The target was the nascent polypeptide-associated complex protein from Candidatus Marsarchaeota group 2.

Target sequence: MKLNNSDMRRLMRQMGLGAQEVIDTEEVIIRTHDKVITIISPQVVKLTIQGQTLYQVIGGTEKSSEQKPTAKKEESFAVSDEDVSFVATQANVPLEVARSALAETKGDIAKAIMKLRST

Starting minibinder sequence: PTVKEKMKAAIAFARKYGADLGNLEEAAEVVEEDPEKAVELLERERQELLDFLKANEGNEDKEDEKALATFMVVILTALIILTRRDAANN

A model of the two together, with the target as the first chain:
Amino acid sequence: MKLNNSDMRRLMRQMGLGAQEVIDTEEVIIRTHDKVITIISPQVVKLTIQGQTLYQVIGGTEKSSEQKPTAKKEESFAVSDEDVSFVATQANVPLEVARSALAETKGDIAKAIMKLRST
Amino acid sequence: PTVKEKMKAAIAFARKYGADLGNLEEAAEVVEEDPEKAVELLERERQELLDFLKANEGNEDKEDEKALATFMVVILTALIILTRRDAANN
Repeated sequence: MKLNNSDMRRLMRQMGLGAQEVIDTEEVIIRTHDKVITIISPQVVKLTIQGQTLYQVIGGTEKSSEQKPTAKKEESFAVSDEDVSFVATQANVPLEVARSALAETKGDIAKAIMKLRST
Repeated sequence: PTVKEKMKAAIAFARKYGADLGNLEEAAEVVEEDPEKAVELLERERQELLDFLKANEGNEDKEDEKALATFMVVILTALIILTRRDAANN
């Protein structure tokens, strides 16, 4: 016996569900404190129940990776690795410290070195 | 309507389309006295439907049954959420 759309909508209304929306999804990414979960090609359905929204993720291929504490800071400026290496060498600091100083001085190598030497 | 009344509507719907969902029926009988047990039964019913869908993936002879199971998974998910909310608000 085939499902009738009117019957389905009536039952959904009795449950307090809004219209079911199928969302065409390539991937779902769940970022946690210690890992990133990626679900490839899941079926995603948006549901509203009594004014609250939920997303149901069914199936797909799950991949997870540990979120390493290797990302120290976000670079807000495009600085070349060559400049970072030069500043680190001249100021005797780790590469990450040199990169931060270059970002603060907006790519000015001389100012970054001077700042790090704490003249 | 109460969560029990919503469960009864879902039972009647499933029966109209040829399914007797025993765990859902039992959940409706116990929900007022033991909402945690009702949730456990709803989760069991949903898992049985998911297992049915997996076992019949690609089975063209079961398209109507698979369509019903897919829809009832959504309904059971809603009932689980509503039952937990109702229990928390008591």

All structures and outcomes described here were computed predictions, plausible but never checked by measurement.

## Mutant 1: positions 9 and 81

The first mutant changed alanine 9 to leucine in binder helix 1 and isoleucine 81 to methionine in helix 4. Ala9 had grazed the target's Leu11 and Gln14, and Ile81 its Leu54. The predicted verdict on the pair: probably a neutral change.

Leu9 rested against target Gln14 and Met81 reached target Ile49 and Gln52, but binder Asp64 lost its hydrogen bond and packing with target Met1. Gains and losses may have cancelled. The starting sequence remained the working design.

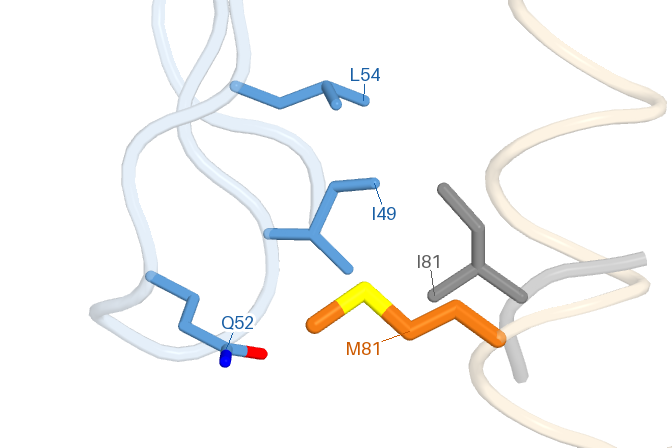
Isoleucine 81 to methionine near target Ile49, Gln52 and Leu54, with the old side chain gray, the new one orange and target residues blue. Here and below, any dashes link polar atoms that lie close in one sampled model; a bond that most other predictions lack is treated as absent in the text.

## Mutant 2: position 9

Changing alanine 9 to tyrosine put an aromatic ring where a methyl group had only brushed target Leu11 and Gln14. This was best thought of as a predicted upgrade to binding, and it entered the working design.

Tyr9 packed against target Gln14. Binder Lys6 gained a hydrogen bond to the backbone of target Met15, and binder Val74 and Thr77 settled against target Gln56. The ring probably filled space that alanine had left open, helping both helices seat.

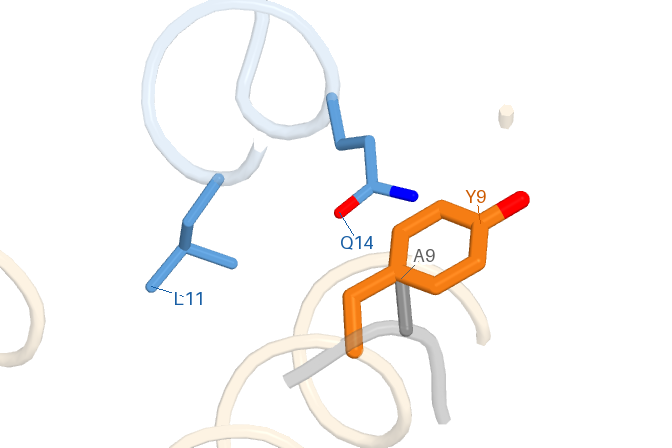
Alanine 9 to tyrosine, beside target Leu11 and Gln14.

## Mutant 3: position 74

Next came valine 74 to leucine in helix 4, where valine had lain against the target's strand residues Val45 and Gln56. Of the two, working design and mutant, the better predicted binder was the mutant, so Leu74 was kept.

Leucine contacted target Gln20, Leu47 and Gln56, and its backbone hydrogen-bonded to Gln56, while binder Thr77 lost its hold on that glutamine. The longer hydrophobic side chain apparently fitted the strand surface well enough to outweigh the loss.

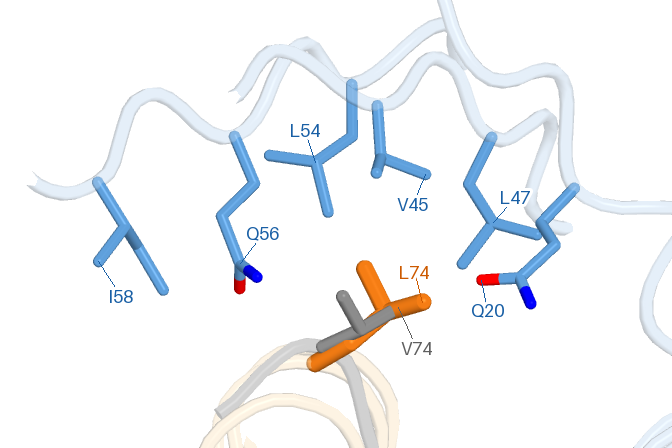
Valine 74 to leucine, among target residues including Gln20, Val45, Leu47 and Gln56.

## Mutant 4: position 64

Aspartate 64 to proline replaced a helix 4 residue that had leaned on target Met1 and Lys2. Taken on its own, the substitution appeared neutral for predicted binding, and it was not kept.

Pro64 made no lasting contact with the target. That this cost so little suggested that Asp64's contacts with the chain end, often a mobile region in proteins, were dispensable.

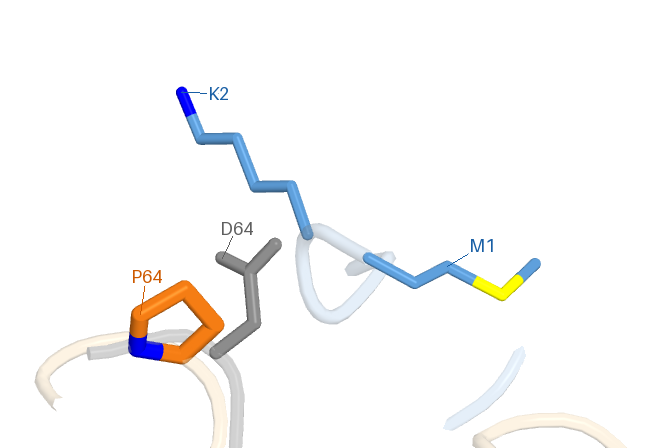
Aspartate 64 to proline, with target Met1 and Lys2.

## Mutant 5: position 75

Isoleucine 75 to tyrosine enlarged a helix 4 side chain that had nestled against Leu11 and Met15 on the target's helix. Per the model, binding moved sharply downward relative to the working design, which kept Ile75.

Tyr75 touched the same two residues, so the contacts alone did not explain the drop. A bulky ring with a polar tip may have fitted this hydrophobic patch poorly.

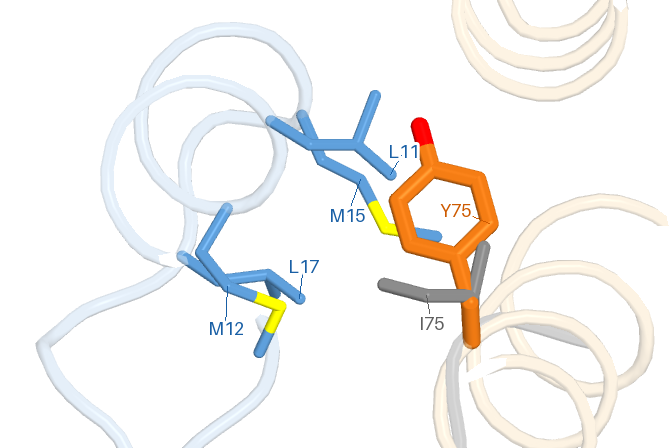
Isoleucine 75 to tyrosine, near target Leu11, Met12, Met15 and Leu17.

## Mutant 6: position 9

Tyrosine 9 to alanine removed the ring that lay against target Gln14 and restored the starting residue. The takeaway was that predicted binding deteriorated greatly, and Tyr9 stayed.

Alanine again only skimmed target Leu11 and Gln14. Binder Lys6 lost its hydrogen bond to the target's Met15 backbone, and binder Leu74 lost touch with target Gln20. The ring thus seemed to support contacts beyond its own.

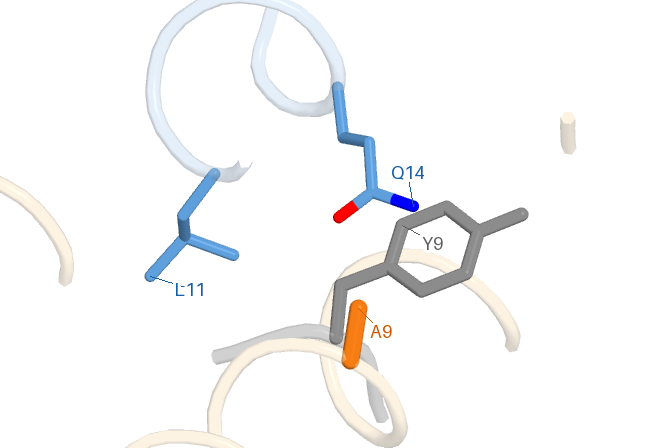
Tyrosine 9 to alanine, beside target Leu11 and Gln14.

## Mutant 7: position 75

Isoleucine 75 to glutamate placed a negative charge where isoleucine had met target Leu11 and Met15. The prediction for this one read: probably a worse binder. It was set aside.

Glu75 still reached both residues, but neither could compensate a carboxylate for shedding its water, which likely explained the loss. Together with the tyrosine result, this pointed to a site suited to a nonpolar side chain of moderate size.

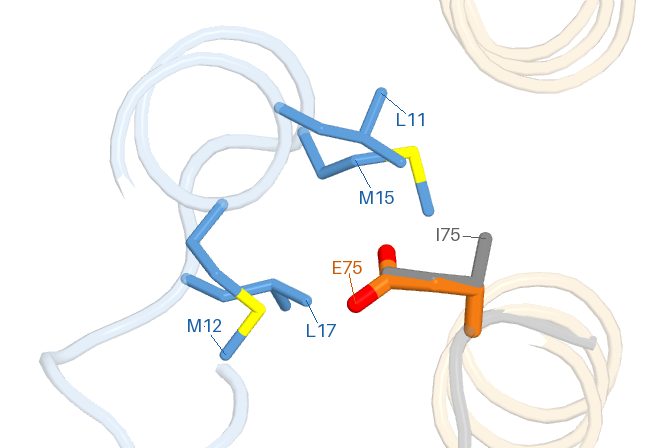
Isoleucine 75 to glutamate, near target Leu11, Met12, Met15 and Leu17.

## Mutant 8: positions 10 and 68

This mutant combined alanine 10 to leucine in helix 1 with leucine 68 to glutamate in helix 4. The old residues had made glancing contact with target Leu11 and Leu3, respectively. The pair amounted to a downgrade in modelled binding and was dropped.

Leu10 still only grazed target Leu11, and Glu68 brushed target Met1, Lys2 and Leu3. Binder Asp64 came away from target Met1, and binder Ile75 from target Met15. Either added bulk or added charge could have disturbed the fit, but neither was tested alone.

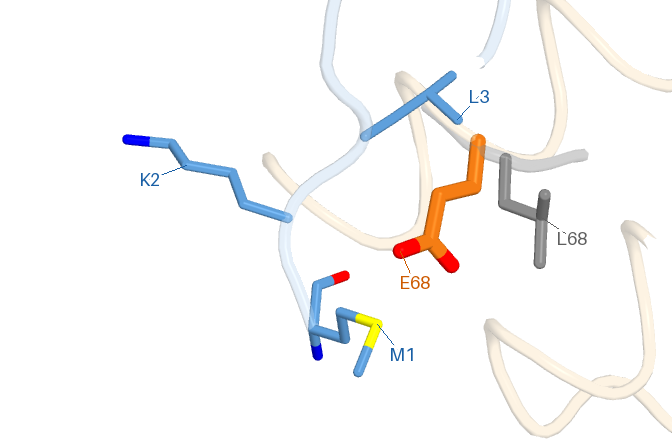
Leucine 68 to glutamate, with target Met1, Lys2 and Leu3.

## Mutant 9: position 9

Tyrosine 9 to asparagine exchanged the ring on target Gln14 for a small polar amide. Between this mutant and the working design, the model preferred the working design, which stood unchanged.

Asn9 also packed against Gln14, so no lost partner accounted for the difference. Its smaller surface may simply have covered the glutamine less well.

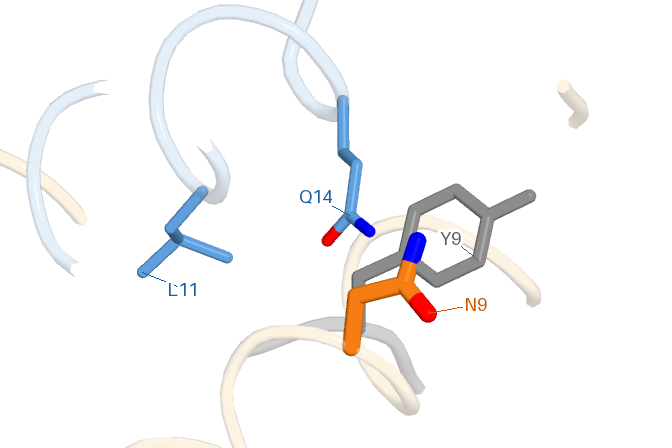
Tyrosine 9 to asparagine, beside target Leu11 and Gln14.

## Mutant 10: position 9

Tyrosine 9 to histidine offered the same neighbour, target Gln14, a different ring. By itself, this appeared to leave predicted binding about level, and tyrosine was retained.

His9 kept the contact with Gln14. Histidine had matched tyrosine where alanine and asparagine fell short, while leucine had brought no gain in a double mutant. A flat aromatic face therefore seemed to matter more than tyrosine's hydroxyl.

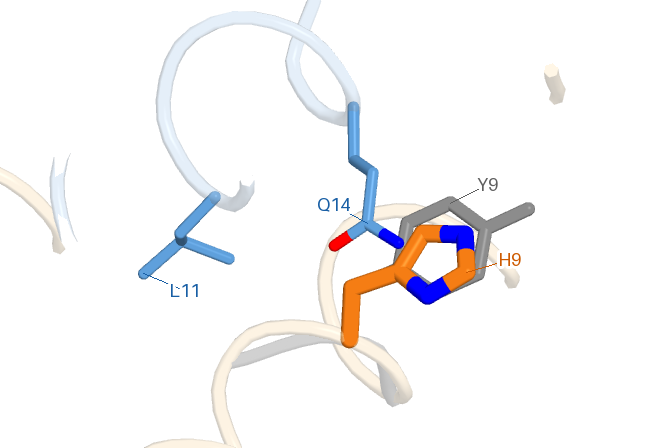
Tyrosine 9 to histidine, beside target Leu11 and Gln14.

## Mutant 11: positions 74 and 75

Two neighbours changed together, leucine 74 to lysine and isoleucine 75 to valine. Leu74 had engaged target Gln20, Leu47 and Gln56, and Ile75 target Leu11 and Met15. According to the model, binding fell far below that of the working design, and neither substitution was kept.

Val75 held both partners, but Lys74 retained only Gln20, and its backbone no longer bonded to Gln56. Binder Arg85 also lost a hydrogen bond to target Gln50. A charged lysine probably suited the surface around Leu47 poorly, although the smaller valine may have contributed.

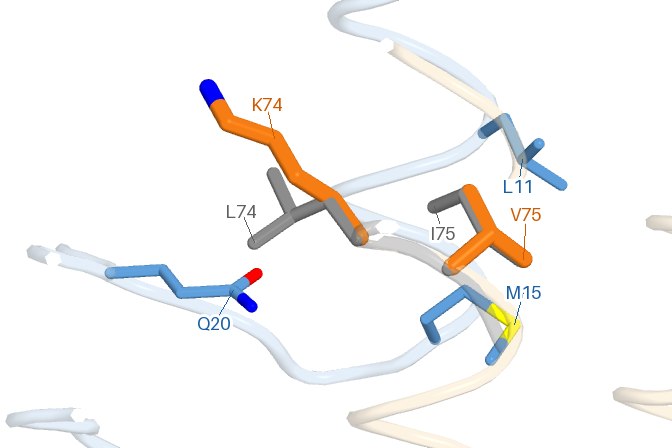
Leucine 74 to lysine and isoleucine 75 to valine near target Leu11, Met15 and Gln20, with the old binder laid onto the new pose.

## Mutant 12: position 68

Leucine 68 to tyrosine put a ring at a site in faint contact with target Leu3. The upshot was that predicted binding held steady, and the working design kept leucine.

Tyr68 scarcely reached Leu3 either. Binder Lys16 gained packing against target Asp7, while binder Tyr17 lost it against target Lys2. The ring probably lay too far toward the interface's edge to add much.

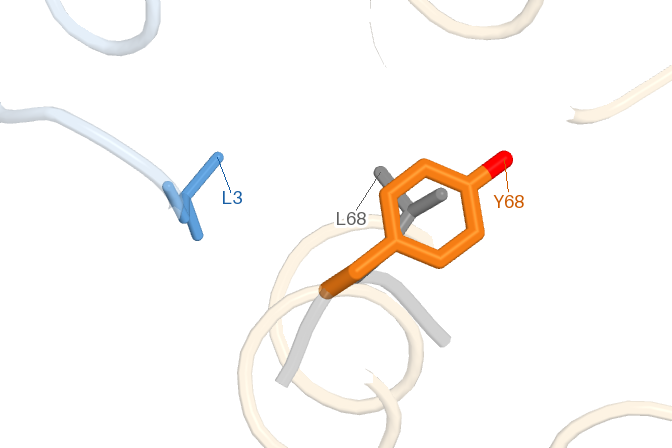
Leucine 68 to tyrosine, with target Leu3.

## Mutant 13: positions 17 and 73

Tyrosine 17 to glutamate in helix 1 came with valine 73 to threonine in helix 4. Tyr17 had covered target Met1, Lys2, Leu3 and Asp7, hydrogen-bonding to Asp7 and the Asn4 backbone, while Val73 had touched target Ile58. The computed verdict: probably a weaker binder. Both substitutions were discarded.

Glu17 packed only against Leu3 and brought its negative charge close to Asp7. Thr73 preserved the Ile58 contact, and binder Thr77 regained a hydrogen bond to target Gln56. Lost contacts and repulsion at position 17 were the likelier cause, though the pairing left that unproven.

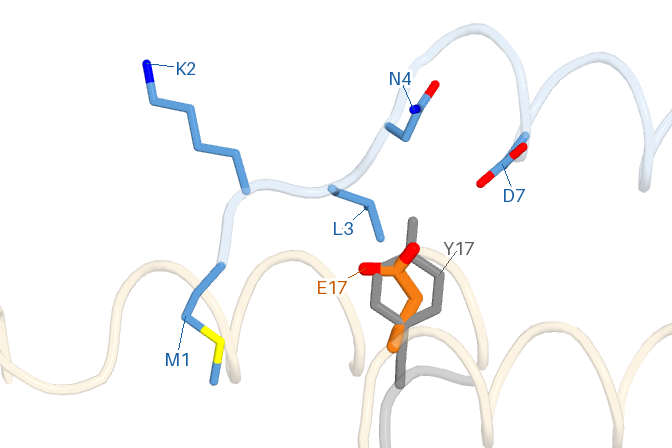
Tyrosine 17 to glutamate, near target Met1, Lys2, Leu3, Asn4 and Asp7.

## Mutant 14: positions 68 and 85

Leucine 68 to phenylalanine accompanied arginine 85 to asparagine, both in helix 4. Leu68 had grazed target Leu3. Arg85 had lain against target Gln50, hydrogen-bonding to its backbone and side chain and to target Gln52. The pair counted as an upgrade in predicted binding, and both joined the working design.

Phe68 still hardly met Leu3, and Asn85 kept just a hydrogen bond to Gln50. Binder Tyr17 gained a hydrogen bond to target Asn4, and binder Lys16 packed against target Asp7, as it had in the neutral Tyr68 mutant. These contacts did not clearly explain the gain, and neither substitution could be credited alone.

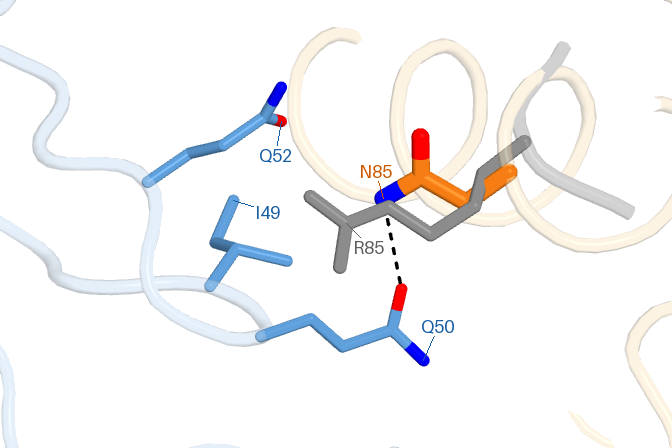
Arginine 85 to asparagine, beside target Ile49, Gln50 and Gln52.

## Mutant 15: position 82

Leucine 82 to isoleucine moved the branch point of a helix 4 side chain resting on target Ile49 and Gln50. Of the mutant and the working design, neither was the clearly better predicted binder, so Leu82 stayed.

Ile82 kept only the Ile49 contact, while binder Ala78 also came to rest on that target residue. The site seemed to tolerate either hydrophobic shape.

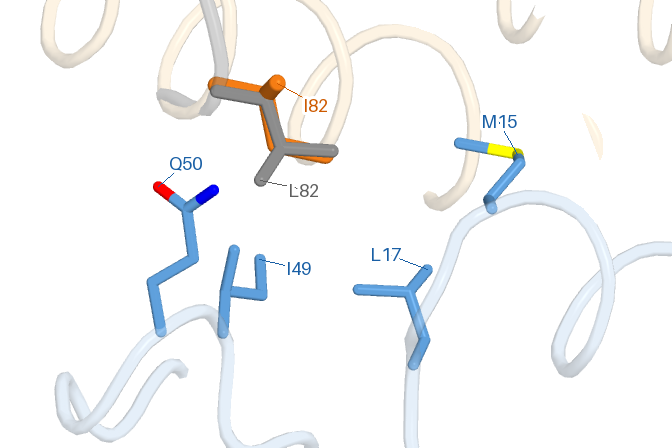
Leucine 82 to isoleucine, near target Met15, Leu17, Ile49 and Gln50.

## Mutant 16: positions 70 and 74

Threonine 70 to arginine was paired with leucine 74 to lysine in helix 4. Both old residues had hydrogen-bonded to target Gln56 through their backbones, and Leu74 had packed against target Gln20, Leu47 and Gln56. Taken together, the substitutions appeared to disfavor predicted binding strongly, and they were not adopted.

Arg70 found no stable partner, and Lys74 touched and hydrogen-bonded to Gln20 alone. Binder Phe68 and Ala78 gained packing against target Leu3 and Leu17, but binder Tyr17, Phe71 and Val73 lost contacts with target Asn4, Leu3 and Ile58, respectively. Both Lys74 mutants had now fared very poorly, which cast suspicion on lysine without isolating it.

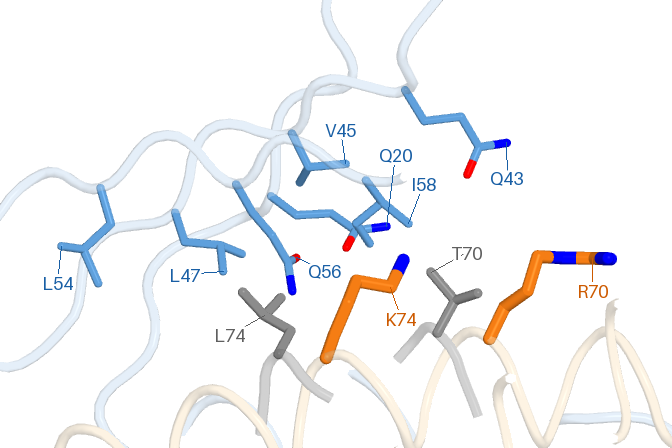
Leucine 74 to lysine and threonine 70 to arginine, among target residues including Gln20, Leu47, Gln56 and Ile58.

## The final design

The best design overall was mutant 14, predicted to bind far better than the start. It carried alanine 9 to tyrosine, leucine 68 to phenylalanine, valine 74 to leucine and arginine 85 to asparagine.

Final sequence: PTVKEKMKYAIAFARKYGADLGNLEEAAEVVEEDPEKAVELLERERQELLDFLKANEGNEDKEDEKAFATFMVLILTALIILTRNDAANN

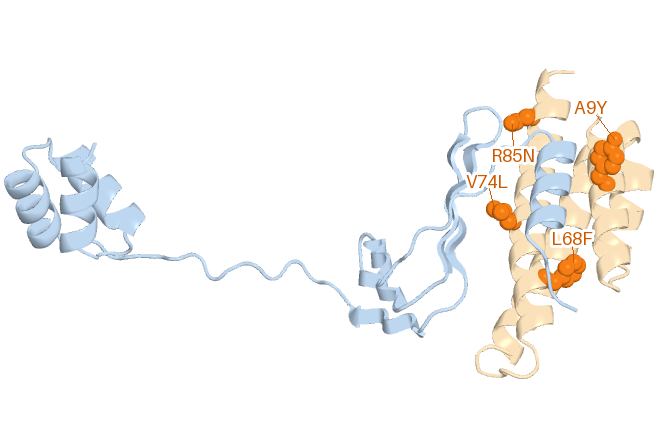
The final complex, with the target pale blue, the binder pale orange and side chains that differ from the start as orange spheres.

## What the predictions favored

In the confidently modelled final interface, binder helices 1 and 4 carried the contacts. On helix 1, the predictions favored rings: tyrosine or histidine at position 9 against target Gln14, and Tyr17 packing and hydrogen-bonding at the target's N-terminus. Binder Phe13 and, from helix 4, Phe71 covered target Leu3, Met8 and Leu11, binder Lys6 held target Met15, and binder Lys16 formed a salt bridge with target Asp7, though these four were never varied.

On helix 4, the predictions favored medium-sized aliphatic residues, with Leu74 against target Gln20, Leu47 and Gln56, and Ile75 against target Leu11 and Met15. Binder Phe68 and Asn85 were favored as a pair, while positions 64 and 82 tolerated the replacements tried. The choices to avoid in the binder were alanine or asparagine at 9, a bulky ring or negative charge at 75 and, judging only from double mutants, lysine at 74 or an acid at 17 beside target Asp7.